# Mutating a nanobody against a Flavobacterium response regulator

The target was a response regulator receiver domain-containing protein from Flavobacterium.

Target sequence: MKNIYFADDDPDDREIFAEIFYEMFPLAGLRLFENGKALMEALSVKPDPLPDLILLDLQMPLKDGFECLKEIRSCSEDIKDIRVIIFSTSGNPRTMERAFGMGADFYAVKPVSYSDLKFLIRRVMEIDWKDPHAGHGFLLS

Starting nanobody, numbered sequentially: QLQLVESGGGLVQAGGSMRLSCAASRNIEYARLGWHRQAPGKQRELVAKINVLETDEADSVKGRFTISRDNTKNTVYLQMNSLKVEDTAVYYCAARTINRIDPYWGQGTQVTVSS

A model of the two together, with the target as the first chain:
């Protein structure tokens, strides 16, 4: 059963994501974090189980998404290999290139519509992590 | 299109050292870069990889080989120390970018380790 961490500083984004997620995947786990510091504190205790996936906003107070990605990938053992999808309002190619180079698994641009967000969440939950790029580029659309 | 050109290969005695270079035709700052090798009759295997944050070397070469990069020269390096005869192979530079799923490959450079 999948266990998802979602870090995003916008309470409306967290609320709508959680609403859709629980509607679609009522048996999966979801933890929400309001900033990168809270996320990294939760990871630092080496939770058991670790999350199967982290969805990570880039623009957050206290610790931004690039700082979090750097810290995760700098950890030892299982934490450094946790799957990370950047989930950002930015469609800037330079930003996507940086996330790719820092070892994010995918990049998703936050949709503006409920139906597009629902579709994206389904795409994320359907990724086969044994062969993640079969039919997928780095940008999830 | 990204082009990769390897250099620095040749003949070396066992126990020796050698540094391979791979010059890229475009900026590689955010690319995922690697060195692979293919020995005669074997499949191509990953030797080392590097991205913005980290490096990783295959277990068979860990402690002996080190990957590094110089972004100002668009160049990635493989420092090979304590070379063994079994390190004999064609060494290939590889780069992966966000623009396509499959890597870009260089033409390869031969490394031959004699006893």
């Amino acid at each position: 059963m999948k266990n998802i961490y979602f870090a995003d500083d916008d309470p409306d984004d967290r609320e709508i994501f959680a609403e859709i997620f629980y509607e679609m995947f009522p048996l999966a786990g979801l933890r929400l974090f309001e900033n990168g510091k809270a996320l990294m504190e939760a990871l630092s205790v080496k939770p058991d189980p670790l999350p199967d996936l982290i969805l990570l906003d880039l623009q957050m107070p206290l610790k931004d998404g690039f700082e979090c990605l750097k810290e995760i990938r700098s950890c030892s053992e299982d934490i450094k290999d946790i799957r990370v999808i950047i989930f950002s309002t930015s469609g800037n190619p330079r930003t996507m290139e940086r996330a790719f180079g820092m070892g994010a698994d995918f990049y998703a641009v936050k949709p503006v519509s409920y139906s597009d967000l629902k579709f994206l969440i389904r795409r994320v939950m359907e990724i086969d992590w044994k062969d993640p790029h079969a039919g997928h580029g780095f940008l999830l659309s | 299109q990204l082009q990769l050109v390897e250099s620095g290969g040749g003949l070396v005695q066992a126990g020796g050292s050698m540094r391979l270079s791979c010059a890229a035709s475009r900026n590689i700052e955010y690319a995922r870069l690697g060195w692979h090798r293919q020995a005669p009759g074997k499949q191509r295997e990953l030797v080392a990889k590097i991205n913005v944050l980290e490096t990783d070397e295959a277990d068979s070469v860990k402690g002996r080989f080190t990957i590094s990069r110089d972004n100002t020269k668009n160049t990635v390096y493989l420092q090979m120390n304590s070379l063994k005869v079994e390190d004999t192979a064609v060494y290939y530079c590889a780069a992966r970018t966000i623009n396509r799923i499959d890597p870009y490959w260089g033409q390869g450079t031969q490394v031959t380790v004699s006893s």

All structures and outcomes here came from computational prediction, and none was checked by experiment.

The first design carried L53V in the binder's CDR2 loop, where Leu53 had rested against the target's Lys70, Arg73 and Met102. Its predicted association with the target was favored over that of the starting nanobody. Valine kept the same neighbors, while binder Glu29 lost a salt bridge to target Arg94, so the contacts did not explain the gain. This design became the incumbent, the base for further mutations.

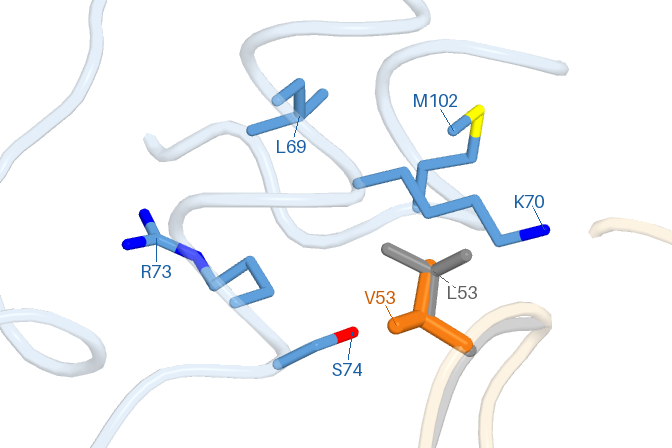
L53V beside target Lys70, Arg73 and Met102, with the old side chain in gray, the new one in orange and target residues in blue. Only one of the repeated predictions is pictured each time, with dashes for its possible hydrogen bonds; some don't hold up in repeat predictions, and the text doesn't count them.

Next came R96S and I98W in CDR3. Arg96 had only grazed target Phe100, while Ile98 had lain against target Met96, Glu97, Phe100 and Phe138. Predicted affinity improved. Trp98 kept those partners and reached target Pro93, Ser96 settled against Phe100, and binder Ile101 met target His136. The broad indole ring may have covered this largely nonpolar patch better, though the design did not separate the mutations. Both were carried forward.

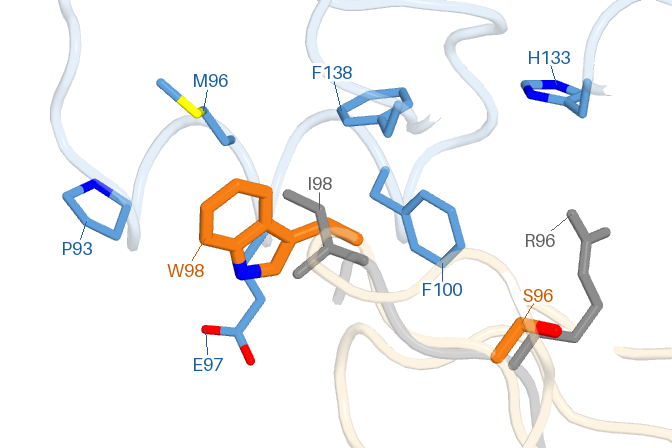
R96S and I98W with target Pro93, Met96, Glu97, Phe100 and Phe138.

T97F replaced a CDR3 threonine that had just brushed target Phe100. In this variant, the modelled bond with the target was stronger than in the incumbent. Phe97 hardly touched the target either, but binder Asn51 now met target Gly101, and binder Glu54 met target Arg73. The effect may have been indirect, perhaps through the shape of the loop. Phe97 joined the incumbent.

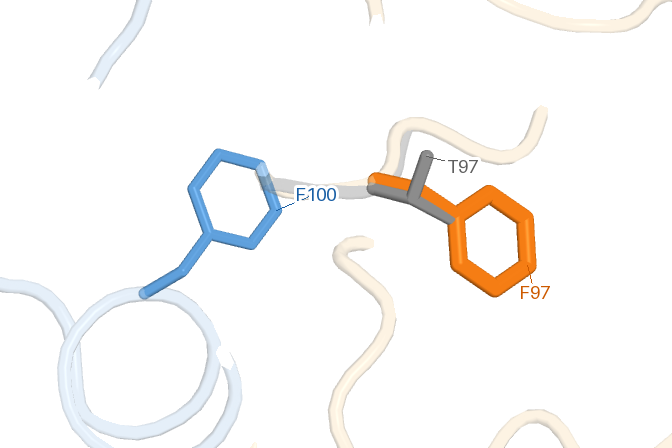
T97F near target Phe100.

Y30H changed a CDR1 tyrosine that had leaned on target Glu97 and Arg98. Predicted binding dropped. Histidine touched the same residues, but its smaller, more polar ring may have covered their side chains less well. Tyr30 stayed.

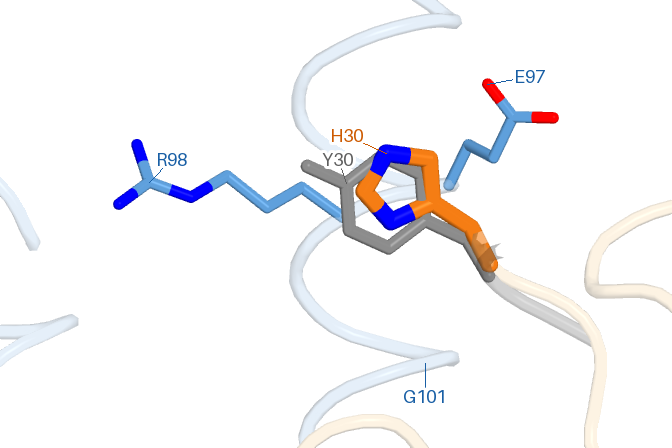
Y30H with target Glu97, Arg98 and Gly101.

Another design combined R32W and W98L. Arg32, in CDR1, had hydrogen-bonded to the backbone of target Phe100 and Ala104 and lain against Phe100, while Trp98 had covered the patch from Pro93 to Phe138. The variant was predicted to engage the target far less strongly than the incumbent did. It could not be placed reliably, leaving no new contacts to read. Either mutation might have removed an anchor, and neither was kept.

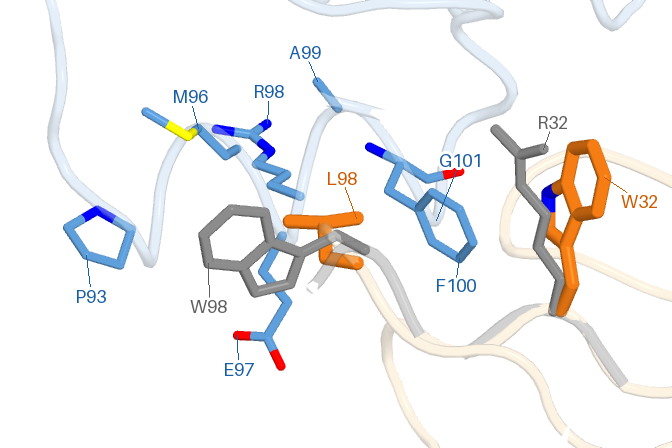
R32W and W98L laid onto the incumbent's pose, near target Pro93, Met96, Glu97 and Phe100.

V53I enlarged the binder valine that sat against target Lys70, Arg73 and Met102. The prediction flagged it as possibly making no difference to affinity. Isoleucine kept those contacts and added target Ser74, suggesting that an extra carbon was tolerated but bought little. The incumbent kept valine.

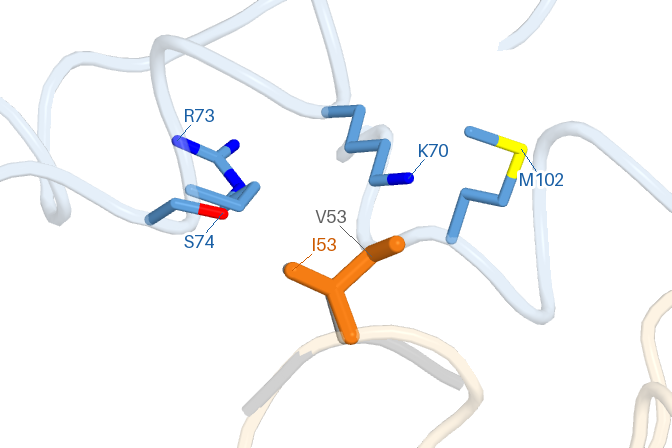
V53I among target Lys70, Arg73, Ser74 and Met102.

F97I and W98G altered neighboring CDR3 residues, the first at the edge of target Phe100 and the second spread across the surrounding patch. Computed association was heavily disfavored relative to the incumbent, and no trustworthy pose emerged. Glycine removed the indole and probably loosened the loop, although F97I may also have contributed.

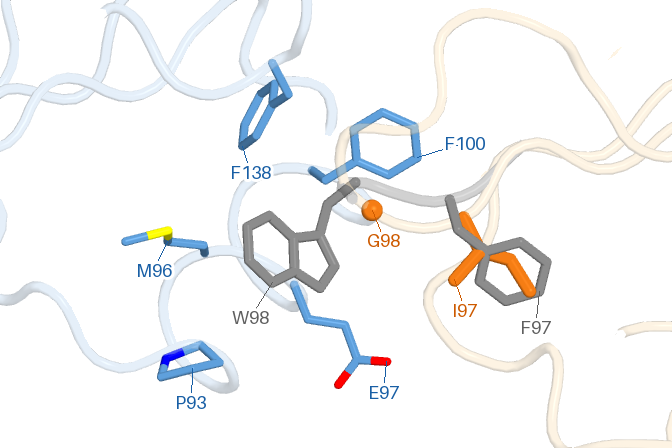
F97I and W98G laid onto the incumbent's pose, with target Pro93, Met96, Glu97, Phe100 and Phe138.

R32K exchanged the binder arginine that bonded to the backbone of target Phe100 and Ala104 for another positive residue. Predicted affinity was severely compromised, and the binder had no reliable placement. Charge alone therefore seemed insufficient. Arginine's flat guanidinium group can donate hydrogen bonds across a wider span than lysine's amine, and this stretch of backbone probably needed that geometry.

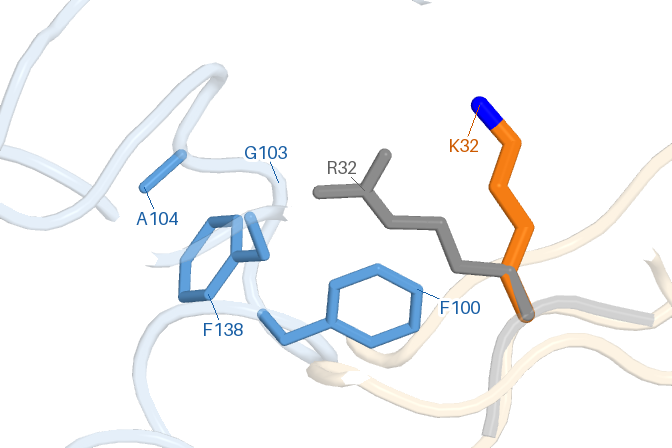
R32K laid onto the incumbent's pose, beside target Phe100, Gly103 and Ala104.

N51R in CDR2 was paired with S96N in CDR3. Asn51 had touched target Gly101, and Ser96 target Phe100. The bond with the target was predicted to be much weaker than in the incumbent. Arg51 reached target Gly103 and came close to target Arg73, Asn96 stayed on Phe100, and binder Tyr30 picked up Gly101. Repulsion between the arginines was a plausible cost, but S96N could not be ruled out.

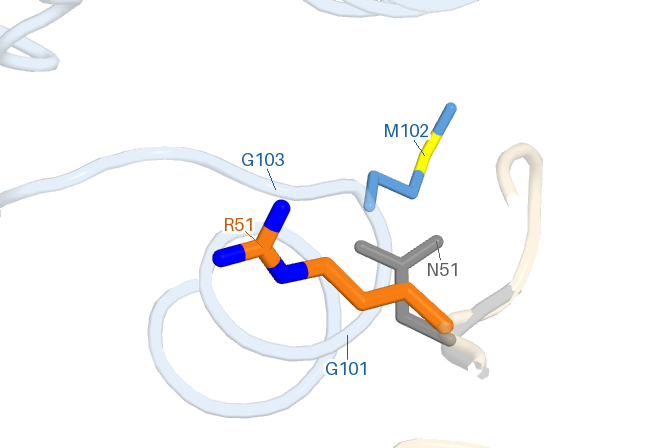
N51R beside target Gly101, Met102 and Gly103.

W98V put a small branched side chain where tryptophan had spanned target Pro93, Met96, Glu97, Phe100 and Phe138. Modelled binding fell sharply. Valine no longer reached Pro93 or Met96, and the binder's Glu54 and Ser96 lost their respective contacts with target Arg73 and Phe100. Valine was probably too small to cover the patch.

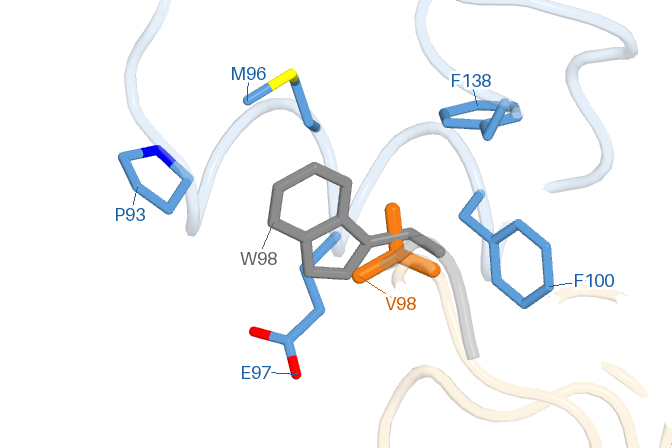
W98V with target Pro93, Met96, Glu97, Phe100 and Phe138.

E54S replaced the CDR2 glutamate that lay against target Arg73. In the prediction, this variant engaged the target less strongly than the incumbent did. Serine scarcely reached the arginine. Although Glu54 had shown no salt bridge, its length and negative charge likely suited that positive neighbor.

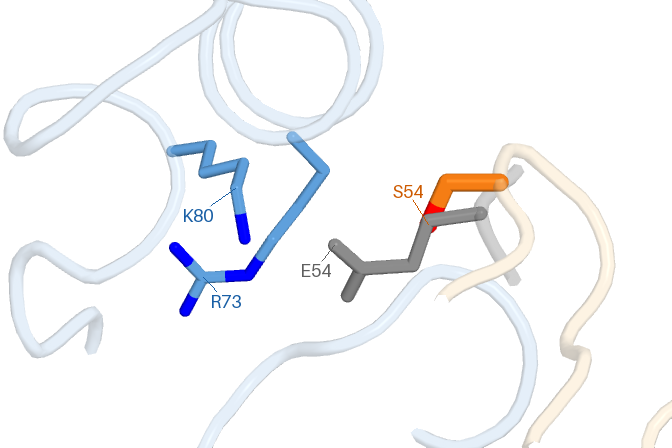
E54S near target Arg73 and Lys80.

N51Q lengthened the binder's amide side chain beside target Gly101 by one carbon. It was flagged for a possible large loss of predicted affinity. Gln51 formed a hydrogen bond to the backbone of target Gly103 and binder Tyr30 gained Gly101, but binder Glu54 left target Arg73. Fitting the longer side chain may have displaced CDR2, costing more than the new bond returned.

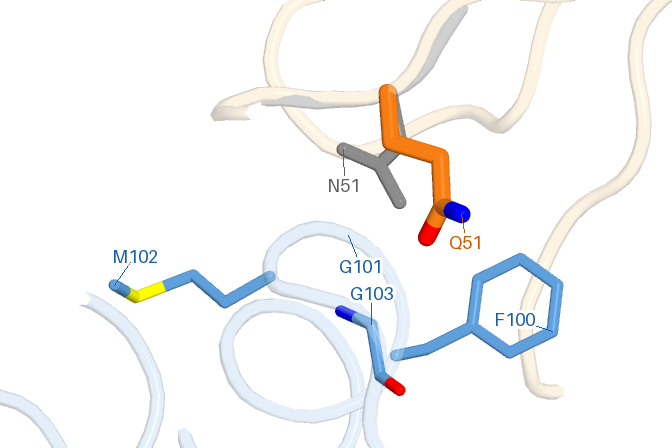
N51Q with target Phe100, Gly101, Met102 and Gly103.

E54D and F97D placed aspartates where the binder had contacted target Arg73 and skimmed target Phe100, respectively. Predicted association was strongly disfavored relative to the incumbent. Asp54 made a salt bridge with target Lys80, binder Ile101 gained target Phe100 and His133, and binder Ser96 lost Phe100. A charge in place of Phe97 may have unsettled CDR3, though shortening Glu54 could also have mattered.

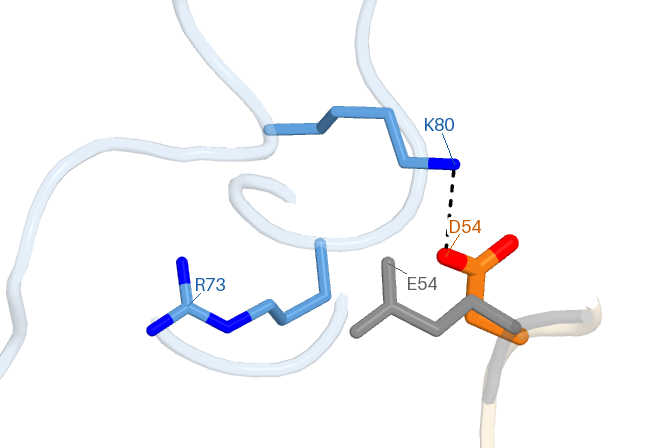
E54D near target Arg73 and Lys80.

E54M swapped the glutamate on target Arg73 for an uncharged side chain of similar length. Expected affinity was compromised. Methionine made only glancing contact with target Arg73 and Lys80. Together with the serine result, this suggested that the negative charge mattered and that length alone could not replace it.

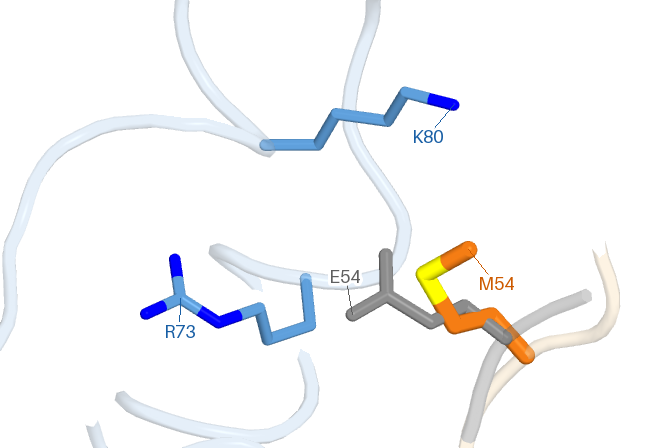
E54M near target Arg73 and Lys80.

W98M substituted a flexible nonpolar chain for the indole on the target's Phe100 patch. The computed bond with the target was weaker than in the incumbent. Methionine kept target Met96, Glu97, Phe100 and Phe138 but missed Pro93. Binder Ile101 gained target His133 and Phe138, while binder Val53 and Ser96 lost target Arg73 and Phe100, respectively. The penalty was milder than with valine, consistent with a site that rewarded coverage.

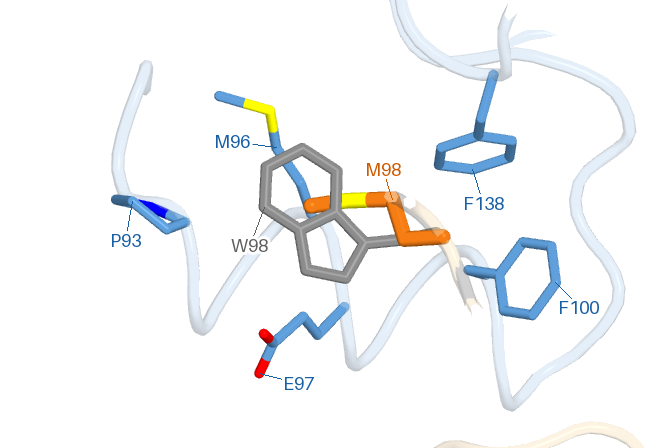
W98M with target Pro93, Met96, Glu97, Phe100 and Phe138.

V53L returned leucine to the binder position facing target Lys70, Arg73 and Met102. Predicted binding dropped steeply. Leucine touched the same residues, but binder Asn51 lost target Gly101 and binder Ser96 lost target Phe100. Valine and isoleucine both branch next to the backbone and leucine does not, so that shape may have helped seat CDR2.

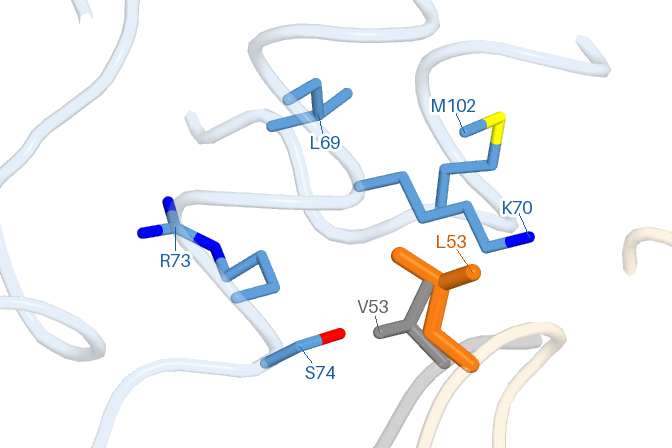
V53L among target Leu69, Lys70, Arg73, Ser74 and Met102.

The best design overall carried L53V, R96S, T97F and I98W. It was predicted to bind far better than the starting nanobody, with a confidently modelled interface.

Final sequence: QLQLVESGGGLVQAGGSMRLSCAASRNIEYARLGWHRQAPGKQRELVAKINVVETDEADSVKGRFTISRDNTKNTVYLQMNSLKVEDTAVYYCAASFWNRIDPYWGQGTQVTVSS

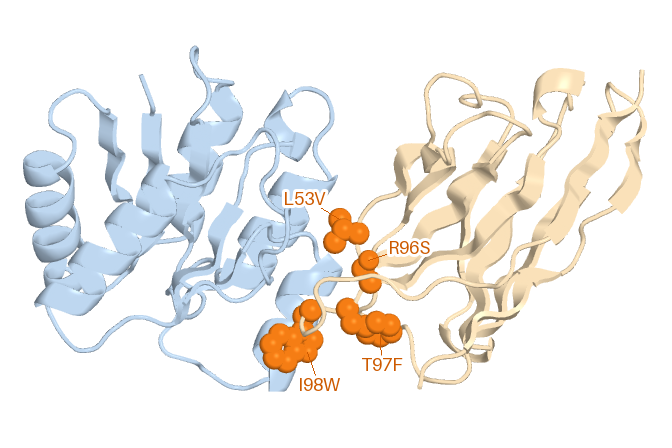
The final complex, with the target in pale blue, the binder in pale orange and the side chains that differ from the start as orange spheres.

Against this target, the predictions favored a binder built around the target's Phe100 and the backbone just beyond it. That meant arginine at binder position 32 to bond with that backbone, and tryptophan at 98 to cover the patch out to target Pro93. In CDR2 they favored a compact Asn51, a valine or isoleucine at 53, and Glu54 beside target Arg73, with binder Val52 holding a backbone hydrogen bond to target Gly101. Tyrosine was preferred to histidine at 30, Phe97 seemed to help indirectly, and Ser96 was never tested alone.

The predictions argued against lysine at binder position 32, smaller side chains at 98, longer ones at 51, leucine at 53 and uncharged replacements at 54. Even a new hydrogen bond or salt bridge did not rescue designs that gave up packing elsewhere.